Target, a UspA domain-containing protein from Candidatus Nitrosotalea sinensis: MMMNRKYKNILVPYDGSKHSQKALGMAVDIGSMFGSTLYVVNVADLSTVSPPGWNLSQGTRKTISQITKSVKNTSELQLKKIHEKYRDSGVSMKEFVLEGNTVDKLLKFAQDKEIDFIIIGSRAYLESQK

Starting design, a 69-residue minibinder: PKIEFFVPDQKILEAIAYMIRGLDWKITAYVEDDGIDVVLDVKSEEDLEKAIKVLNIMRGYLKGGYRVN

The two are predicted to dock like this:
Amino acid sequence: MMMNRKYKNILVPYDGSKHSQKALGMAVDIGSMFGSTLYVVNVADLSTVSPPGWNLSQGTRKTISQITKSVKNTSELQLKKIHEKYRDSGVSMKEFVLEGNTVDKLLKFAQDKEIDFIIIGSRAYLESQK
Amino acid sequence: PKIEFFVPDQKILEAIAYMIRGLDWKITAYVEDDGIDVVLDVKSEEDLEKAIKVLNIMRGYLKGGYRVN
Repeated sequence: MMMNRKYKNILVPYDGSKHSQKALGMAVDIGSMFGSTLYVVNVADLSTVSPPGWNLSQGTRKTISQITKSVKNTSELQLKKIHEKYRDSGVSMKEFVLEGNTVDKLLKFAQDKEIDFIIIGSRAYLESQK
Repeated sequence: PKIEFFVPDQKILEAIAYMIRGLDWKITAYVEDDGIDVVLDVKSEEDLEKAIKVLNIMRGYLKGGYRVN
């Protein structure tokens, strides 16, 4: 092979913020330029609902699981609206909602999808998720 | 090794991404209010040298040059 095609898979973490919306718009432009697939990913951060290090009763775990599922469903609806917004852009867009630690899940996702270009709204987003 | 630089608009990032598309690297772009903070993660010394040549050609379009970490 003379050269592998680059930027085939672009990762766009998305949380609905002003910066993530701006990042998504830029990713659409770049993805159109290179013929990329955009992976628009929301990570549902569970730390507020189930803080690390707590021993939780079985009843409390069930309640937290139900809350987590509701948050995920809401995020999925948000991402469907994004998909519809850009459906006429000519760019291939796939949406995912993940659950857990944001940095860990994004790194694993990037490895699994062979991401070589990540476009993120603001450094502050990742700093807040550490 | 990583190269960090800042560009004032997305057209400059697009040009750099196009120019280095043949190297073995990963790009992370942080979209800020006043431009784009770019981190280029280059796996080999040979590709690092090639990326630096591109950034030197583009130096006038970078705010504050670039850093190699």

The site combined an exposed strand of the target, F117 to G121, with the helical surface running from H19 to F34. The binder's second strand paired with that strand through backbone hydrogen bonds, while its first helix lay against target Y7, M26, I30, M33 and F34. All structures and effects on binding here are computed predictions, presumably reasonable but not measured.

## Trial 1: Y30F

Binder Y30 packed against target I120, S122, R123 and L126. With Y30F introduced, predicted binding stayed about the same, and the starting design remained the incumbent, the best so far. Phenylalanine kept the same partners, suggesting that the hydroxyl added little.

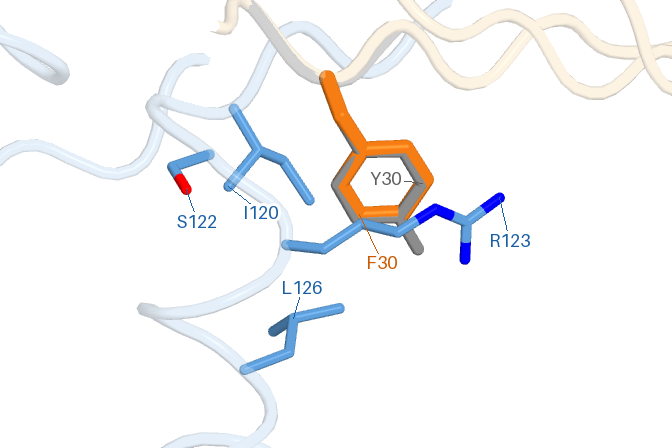
Y30F beside target I120, S122, R123 and L126, with the old side chain gray, the new one orange and target residues blue. These views use one predicted model apiece and draw its polar contacts as dashes; the discussion ignores those that don't recur across predictions.

## Trial 2: E14D

Binder E14, on the first helix, lay against target I30 and M33. For this binder, E14D greatly hindered predicted binding and was dropped. Aspartate reached only M33, which binder Y18 no longer packed against. The shorter side chain may have brought its charge too near this hydrophobic patch, and aspartate also suits helices less well.

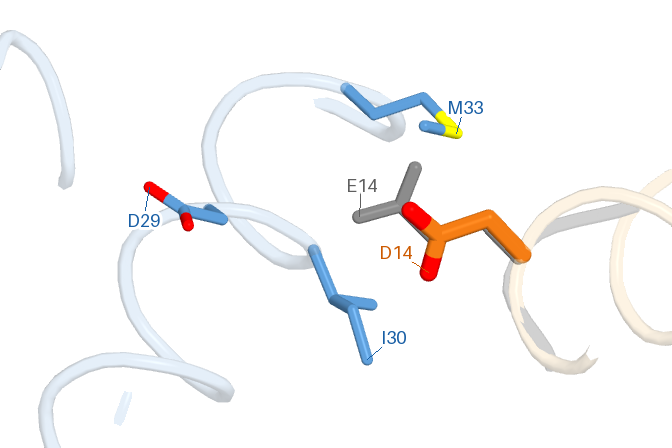
E14D with target D29, I30 and M33.

## Trial 3: D9N, A17L, Y18L, Y30F

Binder D9 had no steady partner, A17 touched target Y7 and F34, Y18 lay on M33 and F34, and Y30 on I120, S122, R123 and L126. With the incumbent as baseline, these replacements raised predicted affinity, and all four were carried forward.

L17 kept the backbone hydrogen bond to target Y7 and extended its packing to I30 and F117, while the other three positions had unchanged contacts. Better filling of that hydrophobic hollow is a plausible explanation, but A17L was never tested alone.

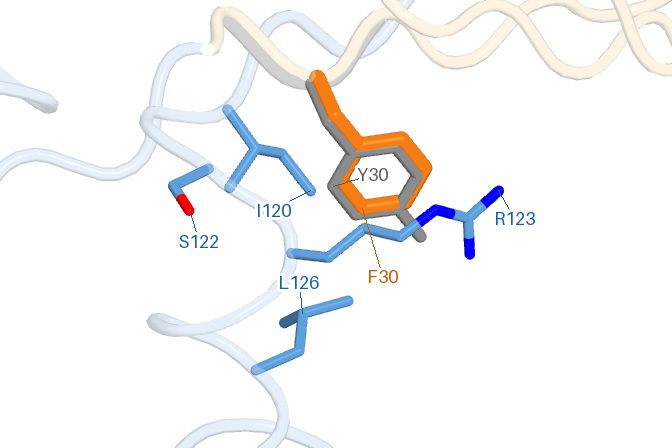
Y30F with target I120, S122, R123 and L126.

## Trial 4: G22N

Binder G22 sat in a loop with no lasting target contact. The G22N change was neutral for predicted binding and was not kept. Asparagine found no partner either, as one might expect away from the interface.

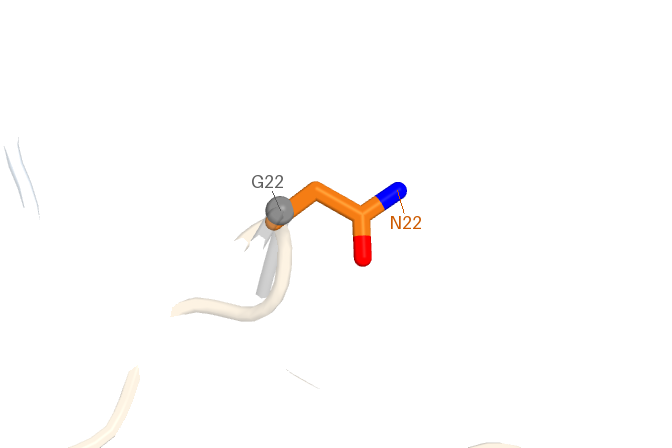
G22N, with no target residue close enough to be drawn.

## Trial 5: V31K

Binder V31 packed against target K22, A23 and M26, and its backbone hydrogen-bonded to I120 and S122. The computed verdict on V31K was strongly detrimental, and the incumbent stood. The variant could not be placed reliably on the target. Probably a long, charged side chain fitted poorly in this largely nonpolar recess beside the target's own K22.

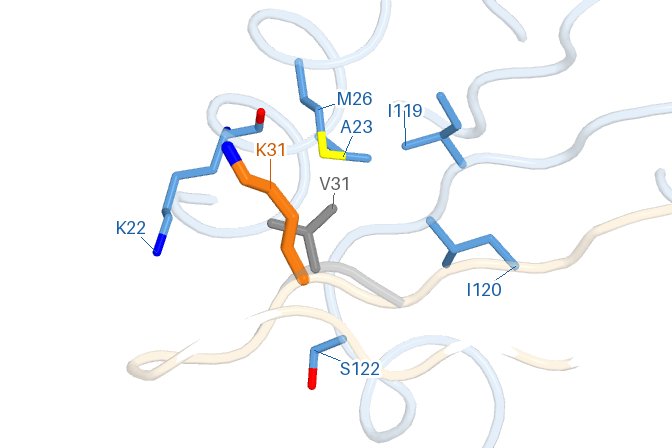
V31K laid onto the earlier design's pose, near target K22, A23, M26 and I119.

## Trial 6: E4Y, F30Y, D33V, I36L

Binder E4 formed a salt bridge with target R123, F30 covered I120, S122, R123 and L126, D33 hydrogen-bonded to H19, and I36 touched M26. The variant's predicted affinity decreased sharply, and it was discarded.

Y4 and V33 lost the polar interactions and only grazed the target, Y30 held only I120, and L36 stayed on M26. Tyrosine at position 30 had served about as well as phenylalanine earlier, so its reduced packing may have reflected the accompanying replacements.

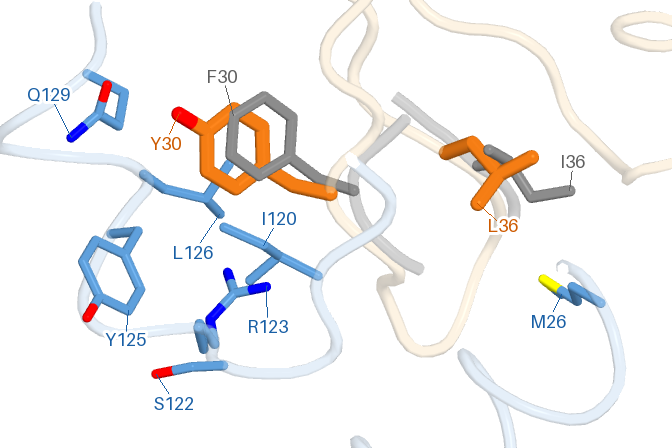
F30Y and I36L with target M26, I120, S122, R123 and L126.

## Trial 7: E4R

Binder E4, on the first strand, paired with target R123. When E4R was introduced, predicted binding stayed about the same, and the incumbent was retained. Arginine put a like charge close to R123, and binder E32 lost its hydrogen bonds to target S122 and R123. Evidently the salt bridge was dispensable, perhaps because solvent screened the charges.

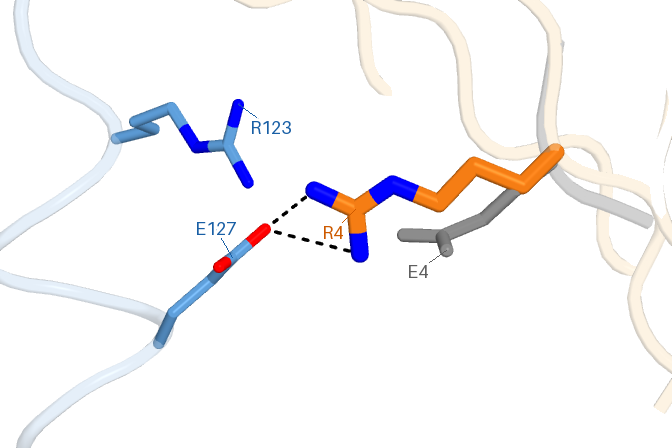
E4R with target R123 and E127.

## Trial 8: V31P

Binder V31 supplied both packing against the target helix and backbone pairing with I120 and S122. For this binder, V31P hindered predicted binding and was rejected. Proline still touched target K22, A23 and M26 and added I119, but the backbone bonds disappeared, as did binder E32's contacts with S122. Lacking an amide hydrogen, proline probably interrupted the shared sheet.

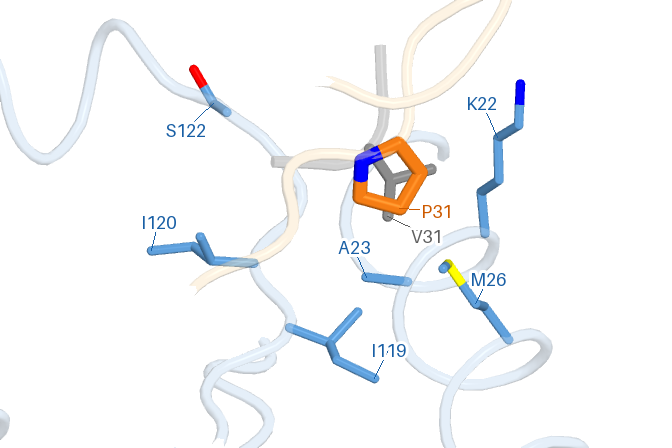
V31P with target K22, A23, M26, I119, I120 and S122.

## Trial 9: E14V, L17F, K26N, I27F

Binder E14 touched target M33, L17 nestled among Y7, I30, F34 and F117, K26 brushed I115 and D116, and I27 packed on Y7 and F117. Relative to the incumbent, the set lowered predicted affinity considerably and was not adopted.

F17 merely skimmed target F34, and F27 kept its strand pairing but exchanged Y7 for I119. V14 stayed on M33, and N26 rested against D116. The two new rings may have crowded the same hollow, though neither was tested separately.

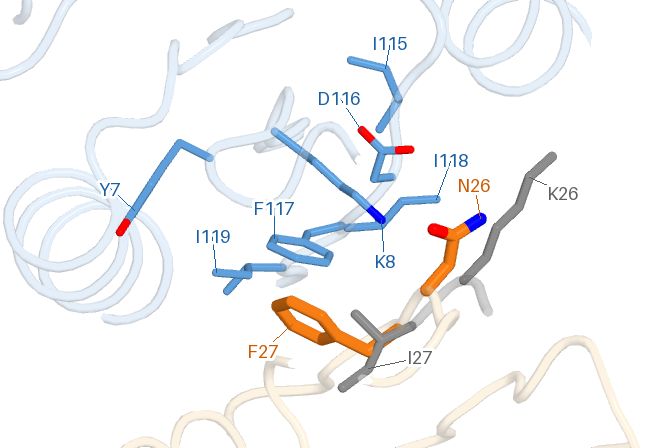
I27F and K26N with target Y7, I115, D116, F117 and I119.

## Trial 10: V39I

Binder V39, on the third strand, made only glancing contact with target R123. The V39I change was computed to be neutral and was left out. Isoleucine came no closer to real packing, so its extra carbon apparently had little to offer.

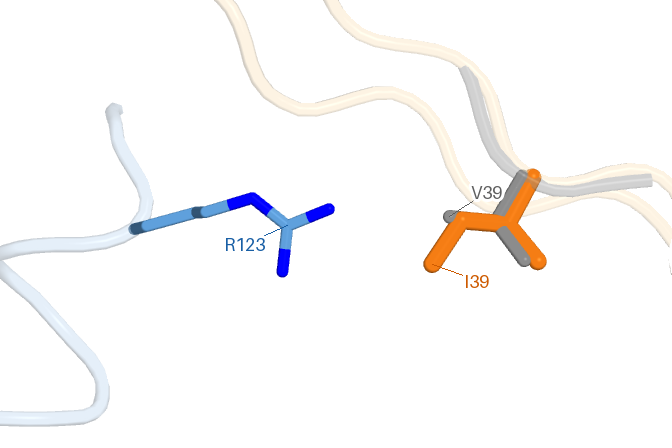
V39I with target R123.

## Trial 11: Q10E, D24E, A29M, I36D

Binder Q10 packed on target M26 and hydrogen-bonded to D29, while D24 formed a salt bridge with K6. Binder A29 touched F117 and paired with I118 and I120, and I36 lay on M26. The combination was predicted to be severely detrimental and was abandoned.

No dependable binding mode emerged. A carboxylate beside target D29 and another against hydrophobic M26 were plausible liabilities, but their effects could not be separated.

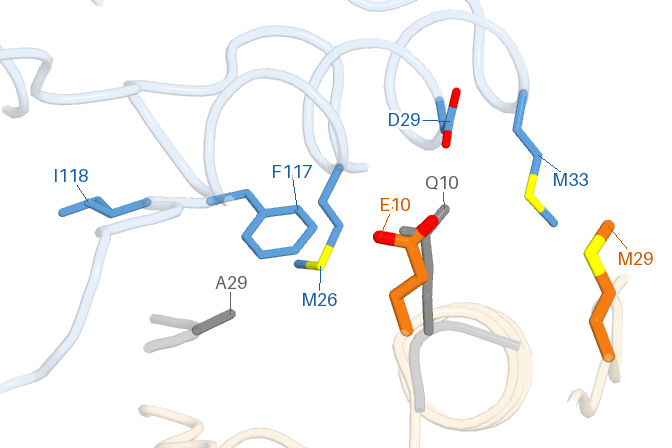
A29M and Q10E laid onto the earlier design's pose, near target M26, D29, F117 and I118.

## Trial 12: E4Y, D24G, F30E, V31K

Binder E4 and D24 made salt bridges with target R123 and K6, respectively. Binder F30 packed around I120 and L126, and V31 against K22, A23 and M26. The variant's predicted affinity fell steeply, leaving the incumbent in place. Its position on the target was uncertain. V31K alone had done much the same, so little could be inferred about the others.

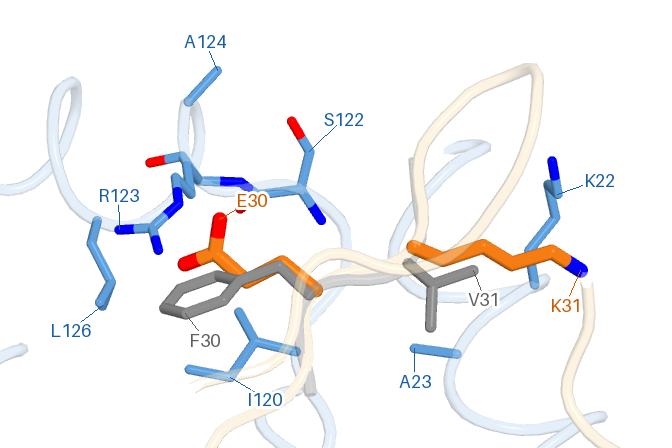
V31K and F30E laid onto the earlier design's pose, near target K22, A23, I120, R123 and L126.

## Trial 13: E14M, R21V, A29V, F30E

Binder E14 touched target M33, R21 lay on Y7 and F34, A29 met F117, and F30 spanned I120, S122, R123 and L126. With these replacements introduced, predicted binding weakened greatly, and none was kept.

M14, V21 and V29 each gained a partner, target I30, K6 and I119 respectively. E30, however, lost its packing on R123 and L126, and binder E4's salt bridge vanished. Trading the ring for a charge is a reasonable suspect, although it was not isolated.

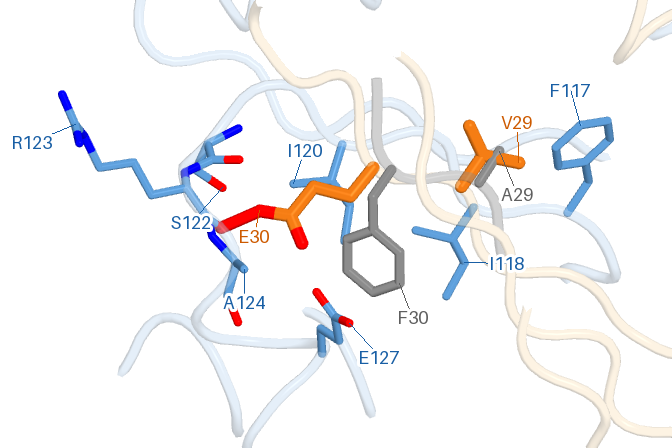
A29V and F30E with target F117, I118, I120, S122 and R123.

## Trial 14: W25M

Binder W25, at the start of the second strand, packed against target K6 and Y7. For this binder, W25M helped predicted binding, and the variant became the incumbent. Methionine only brushed K6, Y7 and D116, so the contacts did not explain the gain. The bulky indole may have been awkward to accommodate.

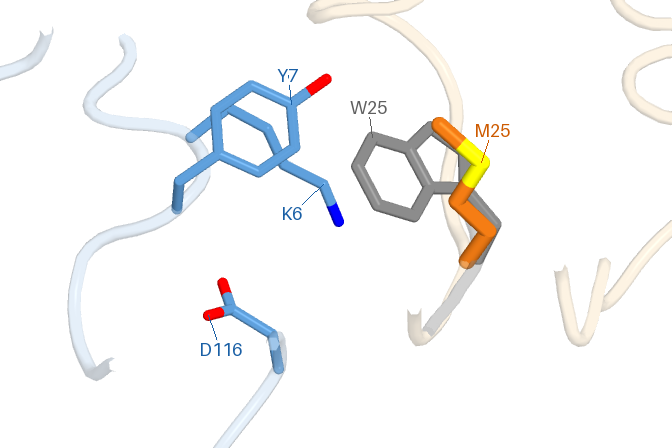
W25M with target K6, Y7 and D116.

## Trial 15: I20M

Binder I20, late in the first helix, scarcely reached target Y7. Against the new incumbent, I20M kept predicted affinity at baseline and was not retained. Methionine was equally peripheral, and the loss of binder L23's backbone hydrogen bond to target K6 had no apparent cost.

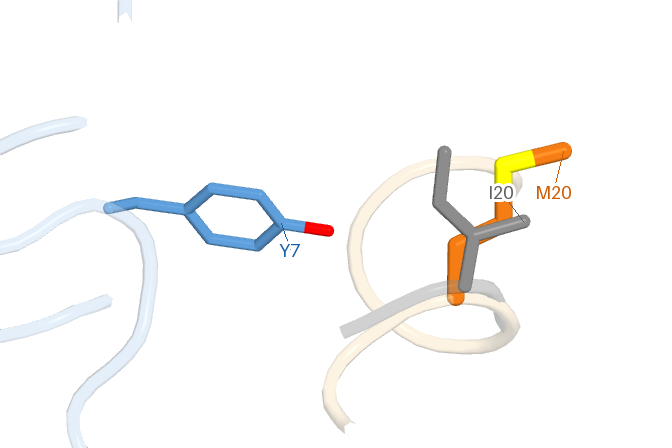
I20M with target Y7.

## Trial 16: V31F

Binder V31 still sat against target K22, A23 and M26, its backbone paired with I120 and S122. The V31F change hurt predicted binding and was dropped. The ring kept that packing and added G121, but the backbone bond to S122 was lost, along with binder E32's bond to target K22. The extra bulk probably pried this end of the strand away.

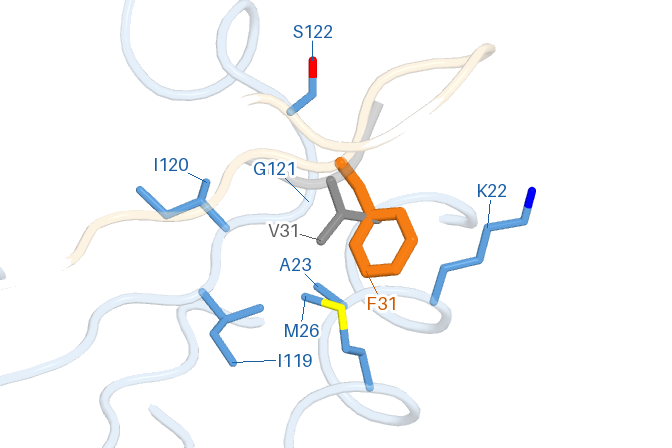
V31F with target K22, A23, M26, G121 and S122.

## Trial 17: L13V

Binder L13, on the first helix, lightly touched target M26 and I30. The computed effect of L13V was inconsequential, and the incumbent stayed. Valine packed against M26, but binder V31 lost that contact and binder E14 approached the like-charged target D29, so gains and losses may have cancelled.

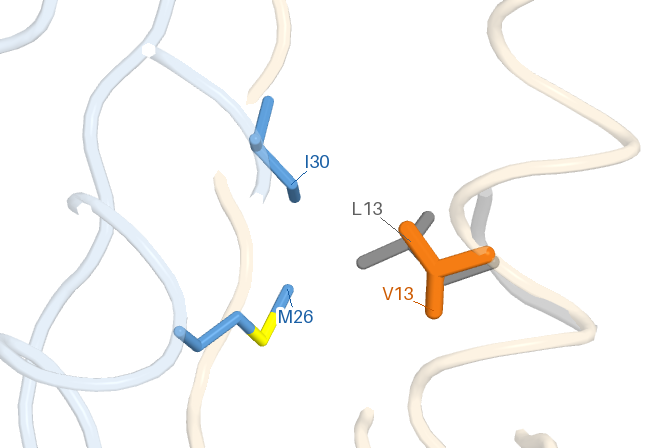
L13V with target M26 and I30.

## Trial 18: L18R, T28R, A29L, D33N

Binder L18 lay on target M33 and F34, T28 touched I118, A29 paired with I118 and I120, and D33 hydrogen-bonded to H19. The variant's predicted affinity was maintained, and it did not displace the incumbent.

Both arginines kept the old packing, presumably through their aliphatic stems. L29 added target F117 and I119 without breaking the strand pairing, while N33 lost the bond to H19. These positions seemed tolerant, though opposing effects could have been hidden.

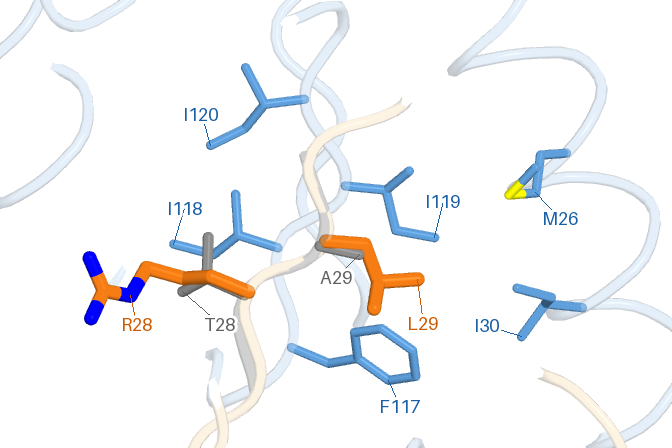
A29L and T28R with target F117, I118, I119 and I120.

## Trial 19: M25I

Binder M25 lay loosely beside target K6, Y7 and D116. With M25I introduced, predicted binding stayed about the same, and methionine was retained. Isoleucine made a backbone hydrogen bond to K6. Its parity with methionine fitted the idea that this position preferred something smaller than tryptophan.

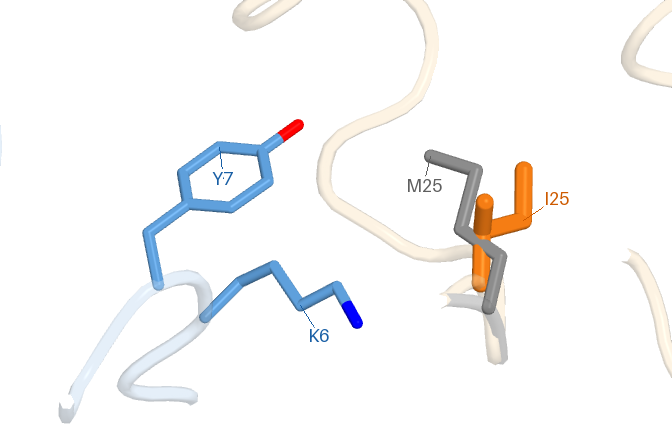
M25I with target K6 and Y7.

## The design and its target

The best design came from trial 14 and carried D9N, A17L, Y18L, W25M and Y30F. It had a confidently modelled interface and was predicted to bind far better than the start.

Final design: PKIEFFVPNQKILEAILLMIRGLDMKITAFVEDDGIDVVLDVKSEEDLEKAIKVLNIMRGYLKGGYRVN

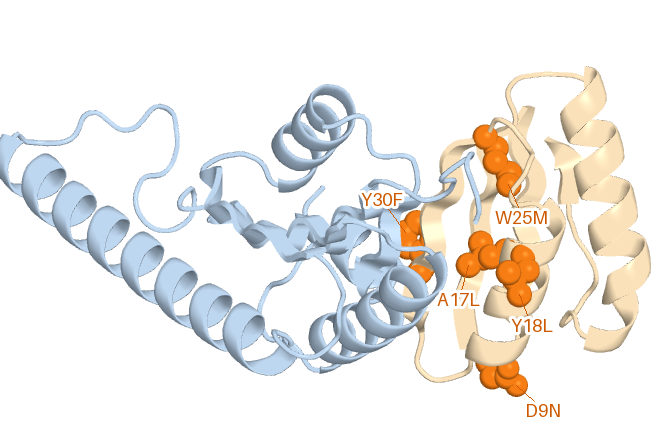
The final complex, with the target pale blue, the binder pale orange and side chains differing from the start as orange spheres.

The predictions favored an unbroken binder strand, with positions 27, 29 and 31 pairing with target D116, I118, I120 and S122. Position 31 did best with compact, nonpolar valine against target K22, A23 and M26, while lysine, proline and phenylalanine all fared worse. Either aromatic residue tried at binder position 30 suited the patch around target I120 and L126, whereas glutamate appeared only in much poorer combinations.

Around target Y7, I30, F34 and F117, the favored design used aliphatic side chains, leucine at binder position 17 and isoleucine at 27, though that evidence came from grouped replacements. Methionine or isoleucine served at binder position 25, and glutamate was preferred to aspartate at 14. The salt bridge from binder position 4 mattered little. Above all, the predictions argued against charges in the hydrophobic recesses and against side chains that disturbed the strand pairing.